# Interface edits in a nanobody directed at an Aphanizomenon DUF4351 protein

A phenylalanine at the start of a helix marks the site on the target, a DUF4351 domain-containing protein from Aphanizomenon. An acidic loop precedes it, and a helical surface of nonpolar side chains and lysines lies beyond. All structures and outcomes here are computed predictions, untested by experiment.

Target sequence: MKKSLKKDYNKENKGDCNRGLQQGLQQGEQQGESVLVLRQLTKRFGEIEFSMREKIKKLPTTELEILGESLLDFSQIQDLIDWLAVH

Starting nanobody (VHH) sequence: QVQLVETGGGLVQPGGSLKLSCAASGSISSFLAVGWYRQAPGKQRELVATMFRSGPIISEDSVKGRFTISRDNAKNTVYLQMNSLKPEDTAVYYCNAEADYGRGEQYWGQGTQVTVSS

The two are predicted to dock like this:
């Protein structure tokens, strides 16, 4: 009885802890990717316009990774504007 | 100095619609970008939609398909049509204008309250 109750308590607490940790890691990954992409865009094009920076900060990691690859093909700031308008 | 004044906010039921207006004291066609931001209680201000002088529109994913930004350059007015409103759209909505790239200056209105509640 104690082993079964202790196992259920530990399983429930471990599951909640893992969920919180995974959410934190996902948020950290997204924040890290957005910072890197913004640094790369700034290096290439100079200061990025405010609404574009705000949009990029909120992109999910899947879109940030696509942007990270696509920006290698950008030749002017209008390419970024157009990319963000469709994503 | 450019002044921006928002109107059109109010109380609306979930699923309802509102149209916000932003009247500018100067020509809006001279700005790099014009747009809308919102701030809910206890949250950071966030982009809703921005329209660039060159034509493209950037909007937050949560409002795509529901909110439409437009402008009338002759009236120096920017609009935000908000459809299918949800309680999570409750916020103060701010009009914003971004000056030329080289100066980076931004202009903000005082905001208009939008409340979506039954």
């Amino acid at each position: 009885m104690k082993k079964s109750l202790k196992k259920d308590y530990n399983k429930e607490n471990k599951g909640d802890c893992n969920r919180g940790l995974q959410q934190g890691l996902q948020q950290g990954e997204q924040q890290g990717e957005s910072v890197l992409v913004l640094r790369q865009l700034t290096k290439r094009f100079g200061e990025i316009e405010f609404s574009m920076r705000e949009k990029i900060k909120k992109l999910p990691t899947t879109e940030l990774e696509i942007l990270g690859e696509s920006l290698l093909d950008f030749s002017q700031i209008q390419d970024l504007i157009d990319w963000l308008a469709v994503h | 100095q450019v002044q921006l004044v928002e109107t059109g906010g109010g109380l609306v039921q979930p699923g309802g619609s509102l149209k916000l207006s932003c009247a500018a004291s100067g020509s809006i066609s001279s700005f790099l970008a014009v747009g809308w931001y919102r701030q809910a209680p206890g949250k950071q201000r966030e982009l809703v939609a921005t329209m660039f002088r060159s034509g493209p529109i950037i909007s937050e994913d949560s409002v795509k398909g529901r909110f439409t930004i437009s402008r009338d350059n002759a009236k120096n007015t920017v609009y935000l049509q908000m459809n299918s409103l949800k309680p999570e759209d409750t916020a103060v909505y701010y009009c914003n204008a971004e000056a030329d790239y080289g100066r980076g200056e931004q202009y903000w209105g005082q905001g208009t309250q939008v409340t979506v509640s039954s």

Numbering is sequential along each chain, not an antibody scheme, and residues belong to the binder unless assigned to the target. Initially, Tyr37, Gln106 and Trp108 surround target Phe50, while Leu32, Glu98 and Tyr101 meet target Glu49. CDR2 covers the helical surface, and framework Glu46 and Asp61 form salt bridges with target Lys58 and Lys55, respectively. Each mutant is made from, and compared with, the best design so far, called the incumbent.

## CDR2 over the helical surface

With Ile58→Leu in CDR2 and Gly104→Val in CDR3 applied, predicted binding is maintained. Leu58 keeps the isoleucine's contacts with target Lys55 and Leu84 and adds target Met52 and Ala85, while position 104 stays free of steady contact. Leu47 leaves target Lys55 and Tyr101 leaves target Glu49, perhaps offsetting the gain. The incumbent stays.

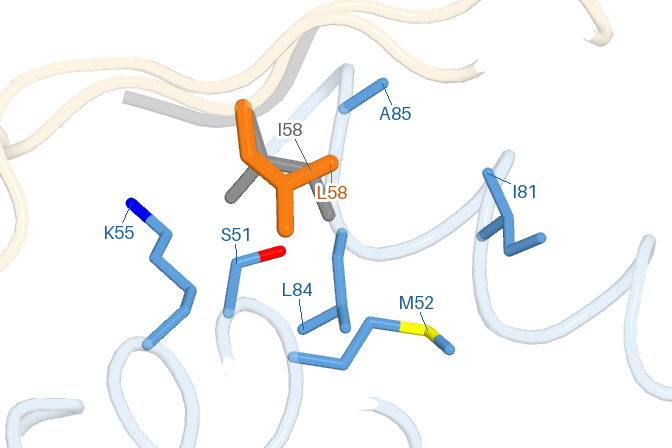
Ile58→Leu, with the old side chain gray, the new one orange, and target residues including Met52, Lys55 and Leu84 blue. The close-ups each come from a single predicted structure, whose polar contacts are dashed; the discussion ignores those that don't recur across predictions.

Modelled binding, given Ile58→Leu alone, stays level. The leucine lies against target Met52, Leu84 and Ala85, but both it and Leu47 lose touch with target Lys55. This patch appears to accept either aliphatic isomer, and the edit is not kept.

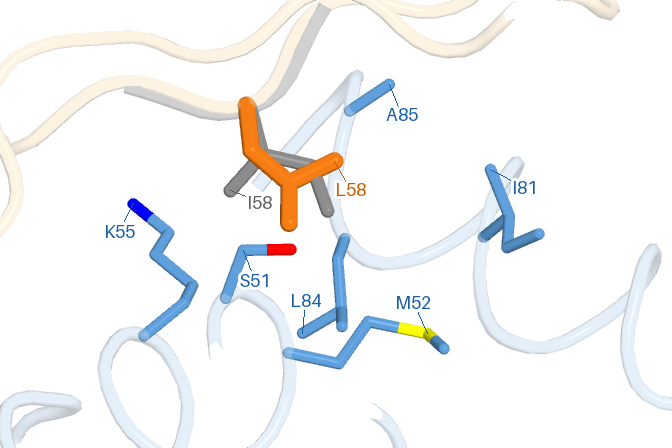
Ile58→Leu among target Met52, Lys55, Leu84 and Ala85.

The mutant carrying Ile57→Val in CDR2 and Asp100→Asn in CDR3 is a stronger predicted binder and becomes the incumbent. Residue 57 only grazes target Ala85 in either form, and residue 100 has no steady partner. Glu98, however, no longer holds its charge close to target Glu49. Less negative charge near the acidic loop may help, though neither edit is isolated.

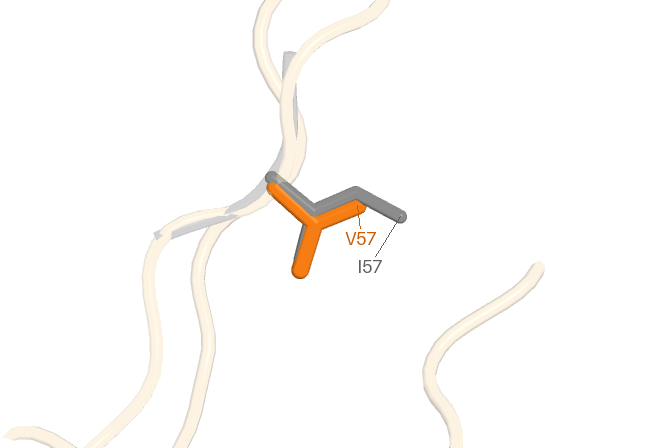
Ile57→Val, with no target residue near enough to be drawn.

## CDR1 and CDR3 at the acidic loop

Predicted binding after Leu32→Phe in CDR1 is far worse than that of the incumbent. Leu32 rests on target Glu49, whereas the mutant cannot be placed reliably on the target. A rigid aromatic ring may be too bulky for this spot.

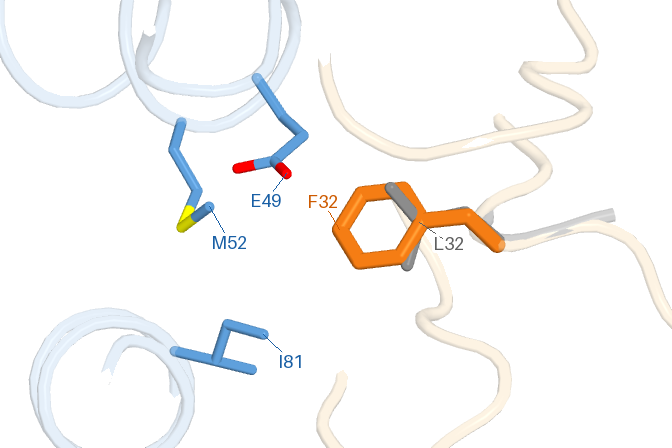
Leu32→Phe, laid onto the incumbent's pose beside target Glu49, Met52 and Ile81.

With Leu32→Ser, Ile58→Leu and Tyr101→Thr applied, binding is predicted to be enhanced, and all three edits are carried forward. Ser32 replaces nonpolar contact with a hydrogen bond to target Glu49, while Thr101 gives up the tyrosine's contact there. Leu58 adds target Met52 and Ala85. A hydroxyl suits a carboxylate, making Ser32 a plausible but unproven cause. The gain comes despite Glu98 again nearing the charge of target Glu49.

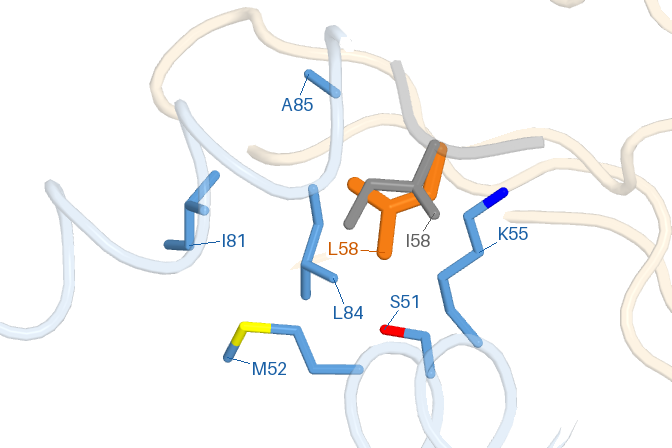
Ile58→Leu against target Met52, Lys55, Leu84 and Ala85.

Computed binding, given Gly104→Gln, rises. Glycine merely brushes target Glu47, but glutamine hydrogen-bonds to that residue's backbone and lies along target Glu47, Ile48 and Glu49. Phe52 gains contact with target Glu49, and the like-charge approach of Glu98 disappears. Fuller coverage of the loop probably explains the gain, and Gln104 is kept.

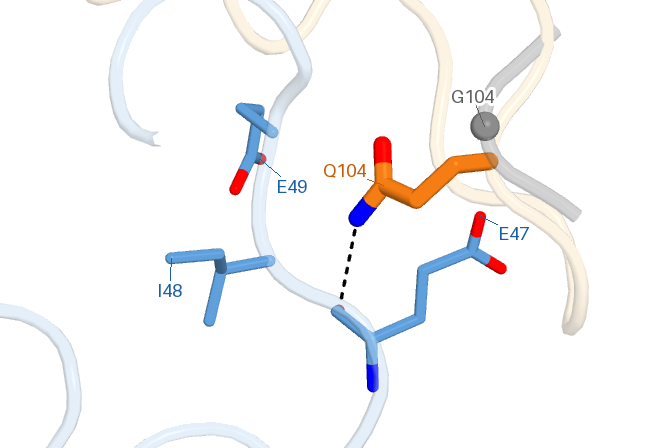
Gly104→Gln alongside target Glu47, Ile48 and Glu49.

As a variant of the incumbent, the Ser32→Gly, Gln106→Val mutant is a weaker predicted binder. Gly32 cannot make the serine's hydrogen bond to target Glu49, although Val106 still touches target Phe50. Gln104 also loses its bond to the target backbone, and Glu98 nears the charge of target Glu49. A looser polar hold on the loop may be the cost.

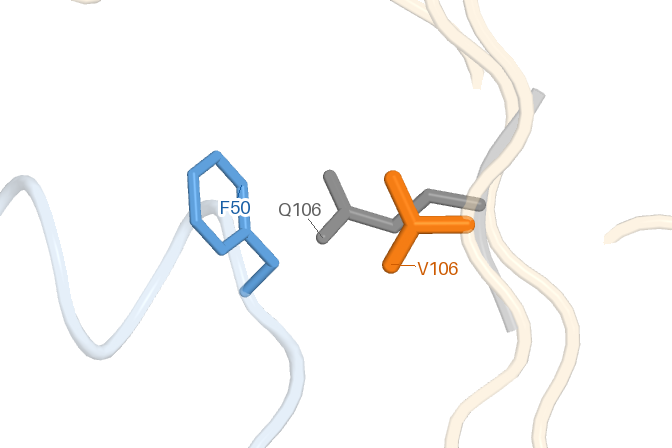
Gln106→Val next to target Phe50.

## CDR2 and the center of the site

Modelled binding after Phe52→Gln and Ser54→Asn is far worse than the incumbent's. Phe52 spans target Glu49, Met52 and Ile81, and Ser54 hydrogen-bonds to target Gln78. No dependable complex emerges for the mutant, so either the lost ring or the larger residue at 54 could be responsible.

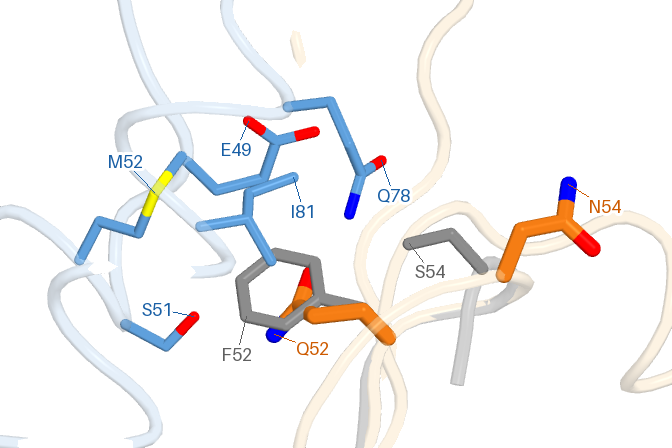
Phe52→Gln and Ser54→Asn, overlaid on the incumbent's pose near target Met52, Gln78 and Ile81.

With Ser54→Asn, Leu58→Tyr and Ser59→Tyr applied, expected binding is greatly reduced. In the incumbent, Ser54 bonds to target Gln78, Leu58 covers the patch around target Leu84, and Ser59 makes a backbone hydrogen bond with target Lys55. The larger side chains may crowd the helices, but the mutant's placement is too uncertain to show this.

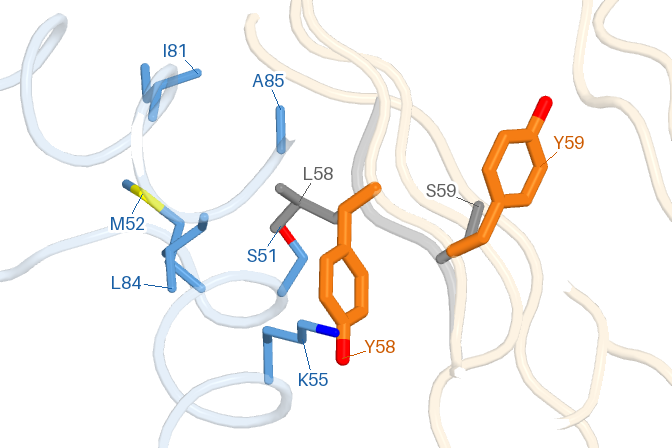
Leu58→Tyr and Ser59→Tyr, laid onto the incumbent's pose by target Met52, Lys55 and Leu84.

Predicted binding, given Thr50→Asn and Gln106→Leu, drops. Asn50 keeps the threonine's contact with target Ser51 and adds a hydrogen bond, and Leu106 stays on target Phe50. Gln104 also reaches target Phe50 but releases target Ile48 and its bond to the Glu47 backbone. Glu98 trades packing on target Glu49 for a like-charge approach. These losses seem to outweigh the new bond.

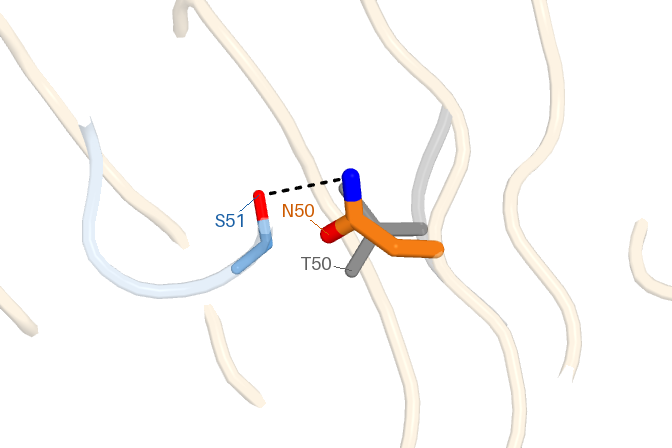
Thr50→Asn beside target Ser51.

The Ser54→Tyr mutant is a far weaker predicted binder than the incumbent. The hydrogen bond to target Gln78 vanishes, and the tyrosine finds no lasting partner. Farther away, Glu98 and Gln104 lose packing on target Glu49 and Ile48, respectively. This single edit suggests that a hydroxyl on a long aromatic side chain cannot stand in for the short serine.

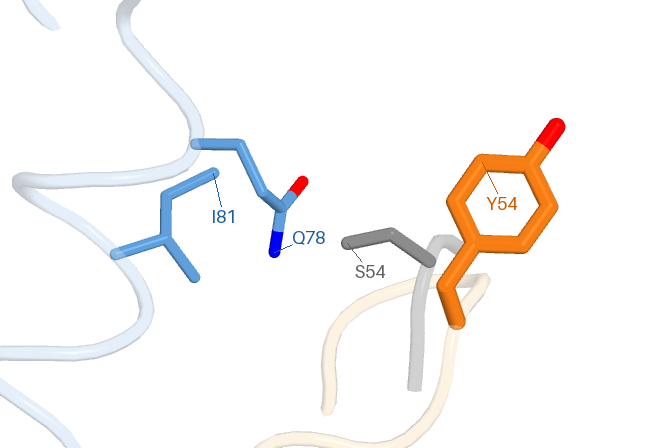
Ser54→Tyr near target Gln78 and Ile81.

Computed binding after Phe52→Tyr, Pro56→Met and Glu98→Pro is far worse than that of the incumbent. Phe52 and Pro56 normally share target Ile81, while Glu98 hydrogen-bonds to the backbone of target Phe50 and Ser51 and to the Ser51 side chain. Proline cannot reproduce that network, but without a trustworthy pose no single edit can be blamed.

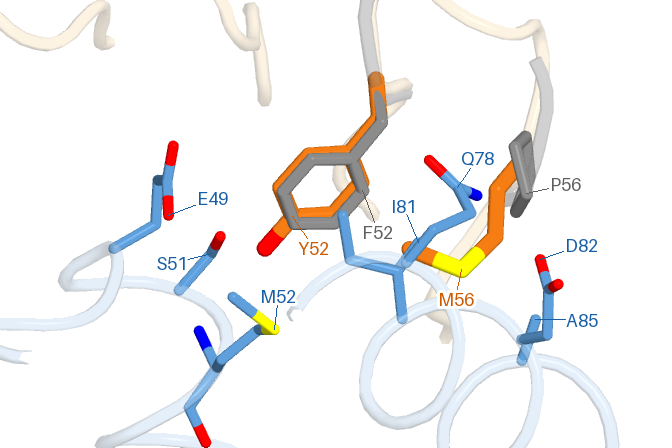
Phe52→Tyr and Pro56→Met, overlaid on the incumbent's pose near target Glu49, Met52 and Ile81.

With Ser32→Pro, Thr50→Val and Ser59→Gly applied, predicted binding is sharply reduced. The edits remove the hydroxyls facing target Glu49 and Ser51, and glycine may loosen the backbone that bonds to target Lys55. The mutant has no well-defined binding position, so these explanations remain inferences.

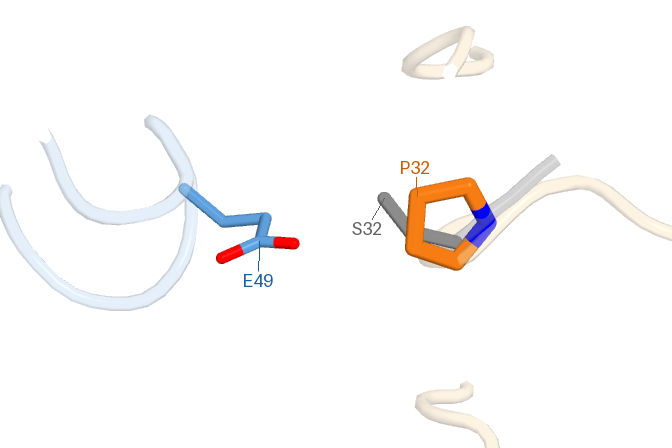
Ser32→Pro, laid onto the incumbent's pose beside target Glu49.

## The CDR3 and CDR2 flanks

Modelled binding, given Leu58→Ile and Gln104→Val, rises, and this mutant becomes the incumbent. Ile58 touches the same target residues as leucine. Val104 makes a backbone hydrogen bond with target Glu47 and rests against target Glu47 and Glu49. Asn100 now hydrogen-bonds to target Glu49 and the Glu47 backbone. The new contacts point to CDR3, although the edits are not separated.

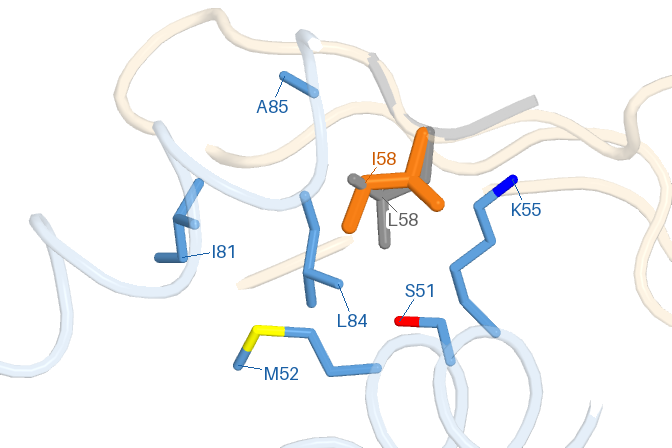
Leu58→Ile among target Met52, Lys55, Leu84 and Ala85.

The mutant combining Ser54→Asp, Ile58→Tyr and Gln106→Asp is a far weaker predicted binder. It alters the partner of target Gln78, enlarges the side chain over target Leu84, and puts a charge where glutamine meets target Phe50. No reliable pose results. Crowding and added negative charge against an acidic site are both plausible causes.

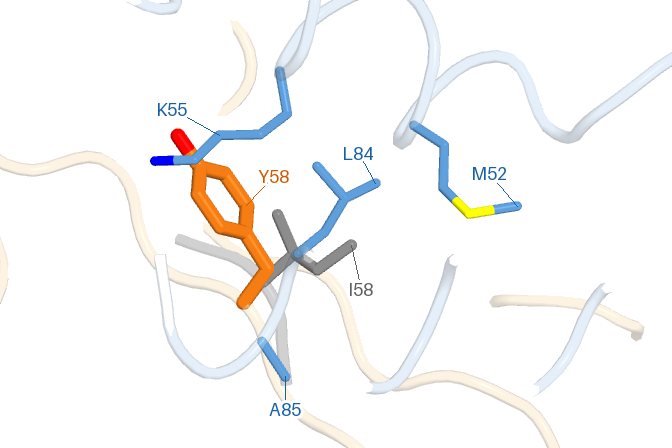
Ile58→Tyr, overlaid on the incumbent's pose by target Met52, Lys55, Leu84 and Ala85.

Expected binding after Val104→Gly is worse than the incumbent's. Glycine only skims target Glu47, and Asn100 loses its hold on target Glu47 and Glu49. Leu47 and Lys64 regain contact with target Lys55 and His87, evidently without compensating. Valine may steady CDR3 against the loop, but apparently only with other edits present, since it makes no steady contact in the first mutant.

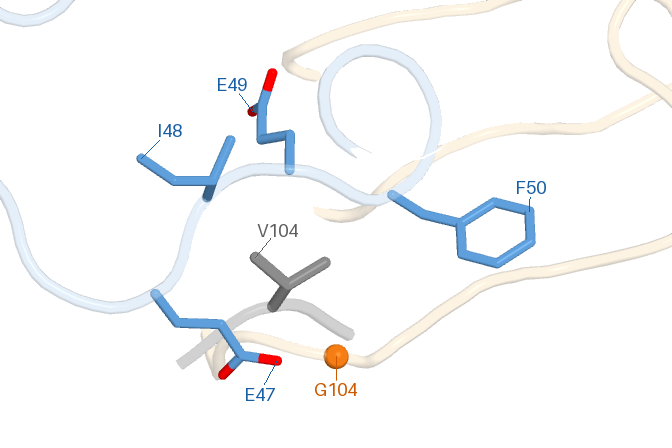
Val104→Gly alongside target Glu47, Ile48, Glu49 and Phe50.

With Ala33→Val in CDR1 and Val104→Asp applied, computed binding is greatly reduced. Ala33 sits just within reach of target Glu49 and Ser51, where valine may not fit. Aspartate at 104 would face the carboxylates of target Glu47 and Glu49 and probably be repelled, though the mutant yields no credible complex to confirm it.

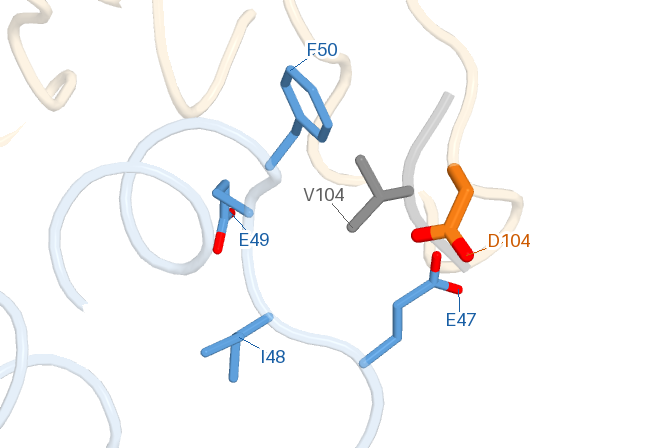
Val104→Asp, laid onto the incumbent's pose near target Glu47 and Glu49.

Predicted binding, given Phe52→His and Ser54→Asp, drops steeply. His52 hydrogen-bonds to target Glu49 and retains target Ile81 but loses target Met52, while Asp54 scarcely reaches target Gln78. Asn100 also lets go of the acidic loop. The new polar bond seems a poor exchange for these losses.

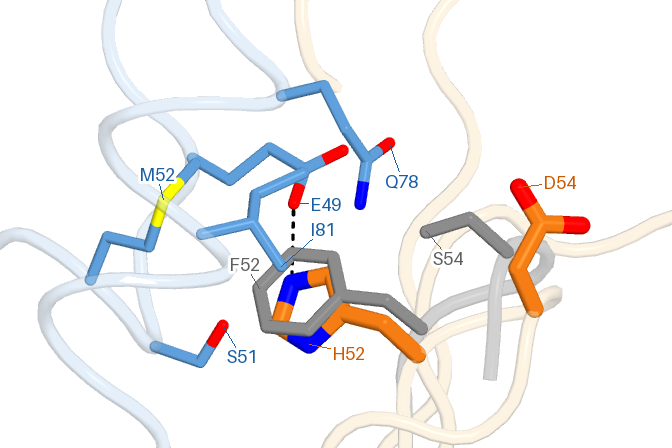
Phe52→His and Ser54→Asp near target Glu49, Met52, Gln78 and Ile81.

As a variant of the incumbent, the Glu98→Phe, Gly102→Asn mutant is a far weaker predicted binder. Phenylalanine cannot supply the glutamate's hydrogen bonds to target Phe50 and Ser51. Gly102 has only fleeting contact with target Glu47, but replacing it may restrict the CDR3 turn. The mutant's position is unresolved, leaving both explanations open.

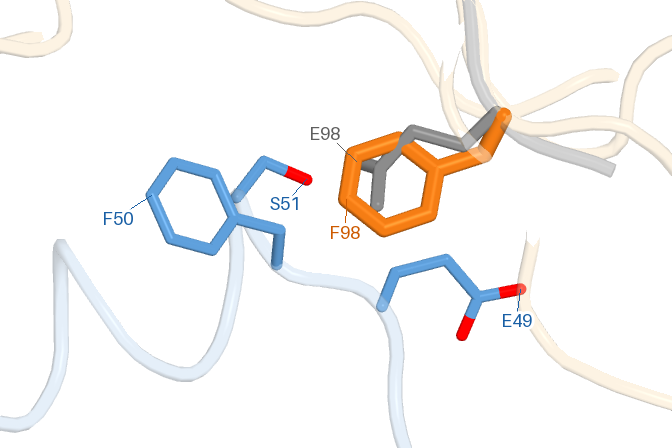
Glu98→Phe, overlaid on the incumbent's pose by target Glu49, Phe50 and Ser51.

## The whole interface

The best design is the incumbent established by Leu58→Ile and Gln104→Val. It differs from the start by Leu32→Ser, Ile57→Val, Asp100→Asn, Tyr101→Thr and Gly104→Val. Its interface is modelled with confidence, and its predicted binding is far better than that of the starting nanobody.

Final sequence: QVQLVETGGGLVQPGGSLKLSCAASGSISSFSAVGWYRQAPGKQRELVATMFRSGPVISEDSVKGRFTISRDNAKNTVYLQMNSLKPEDTAVYYCNAEANTGRVEQYWGQGTQVTVSS

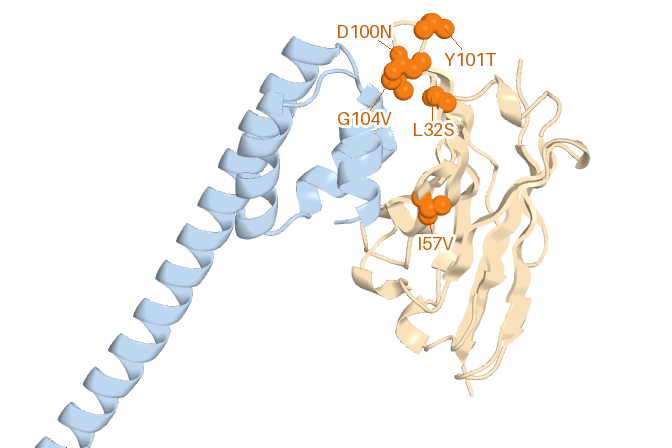
The final complex, with the target pale blue, the binder pale orange, and side chains that differ from the start as orange spheres.

At the target's acidic loop, the predictions favor neutral partners: serine at 32 and asparagine at 100 to hydrogen-bond with target Glu49, and valine or glutamine at 104 to cover target Glu47. Glu98 appears worth keeping despite its charge, probably because it bonds to the backbone at the start of the target helix. Beside it, Tyr37, Gln106 and Trp108 enclose target Phe50, and Thr50 meets target Ser51.

On the helical surface, they favor Phe52 and Pro56 over target Ile81, a small hydroxyl at 54 for target Gln78, and isoleucine or leucine at 58. Ser59 and the acidic framework residues Glu46, Glu60 and Asp61 engage target Lys55 and Lys58.

The clearest things to avoid, each predicted from a single edit, are phenylalanine at 32, tyrosine at 54 and glycine at 104. More polar replacements for Phe52, tyrosine at 58, loss of Glu98, and aspartate at 54, 104 or 106 also look unfavorable, although they appear only in combination with other edits.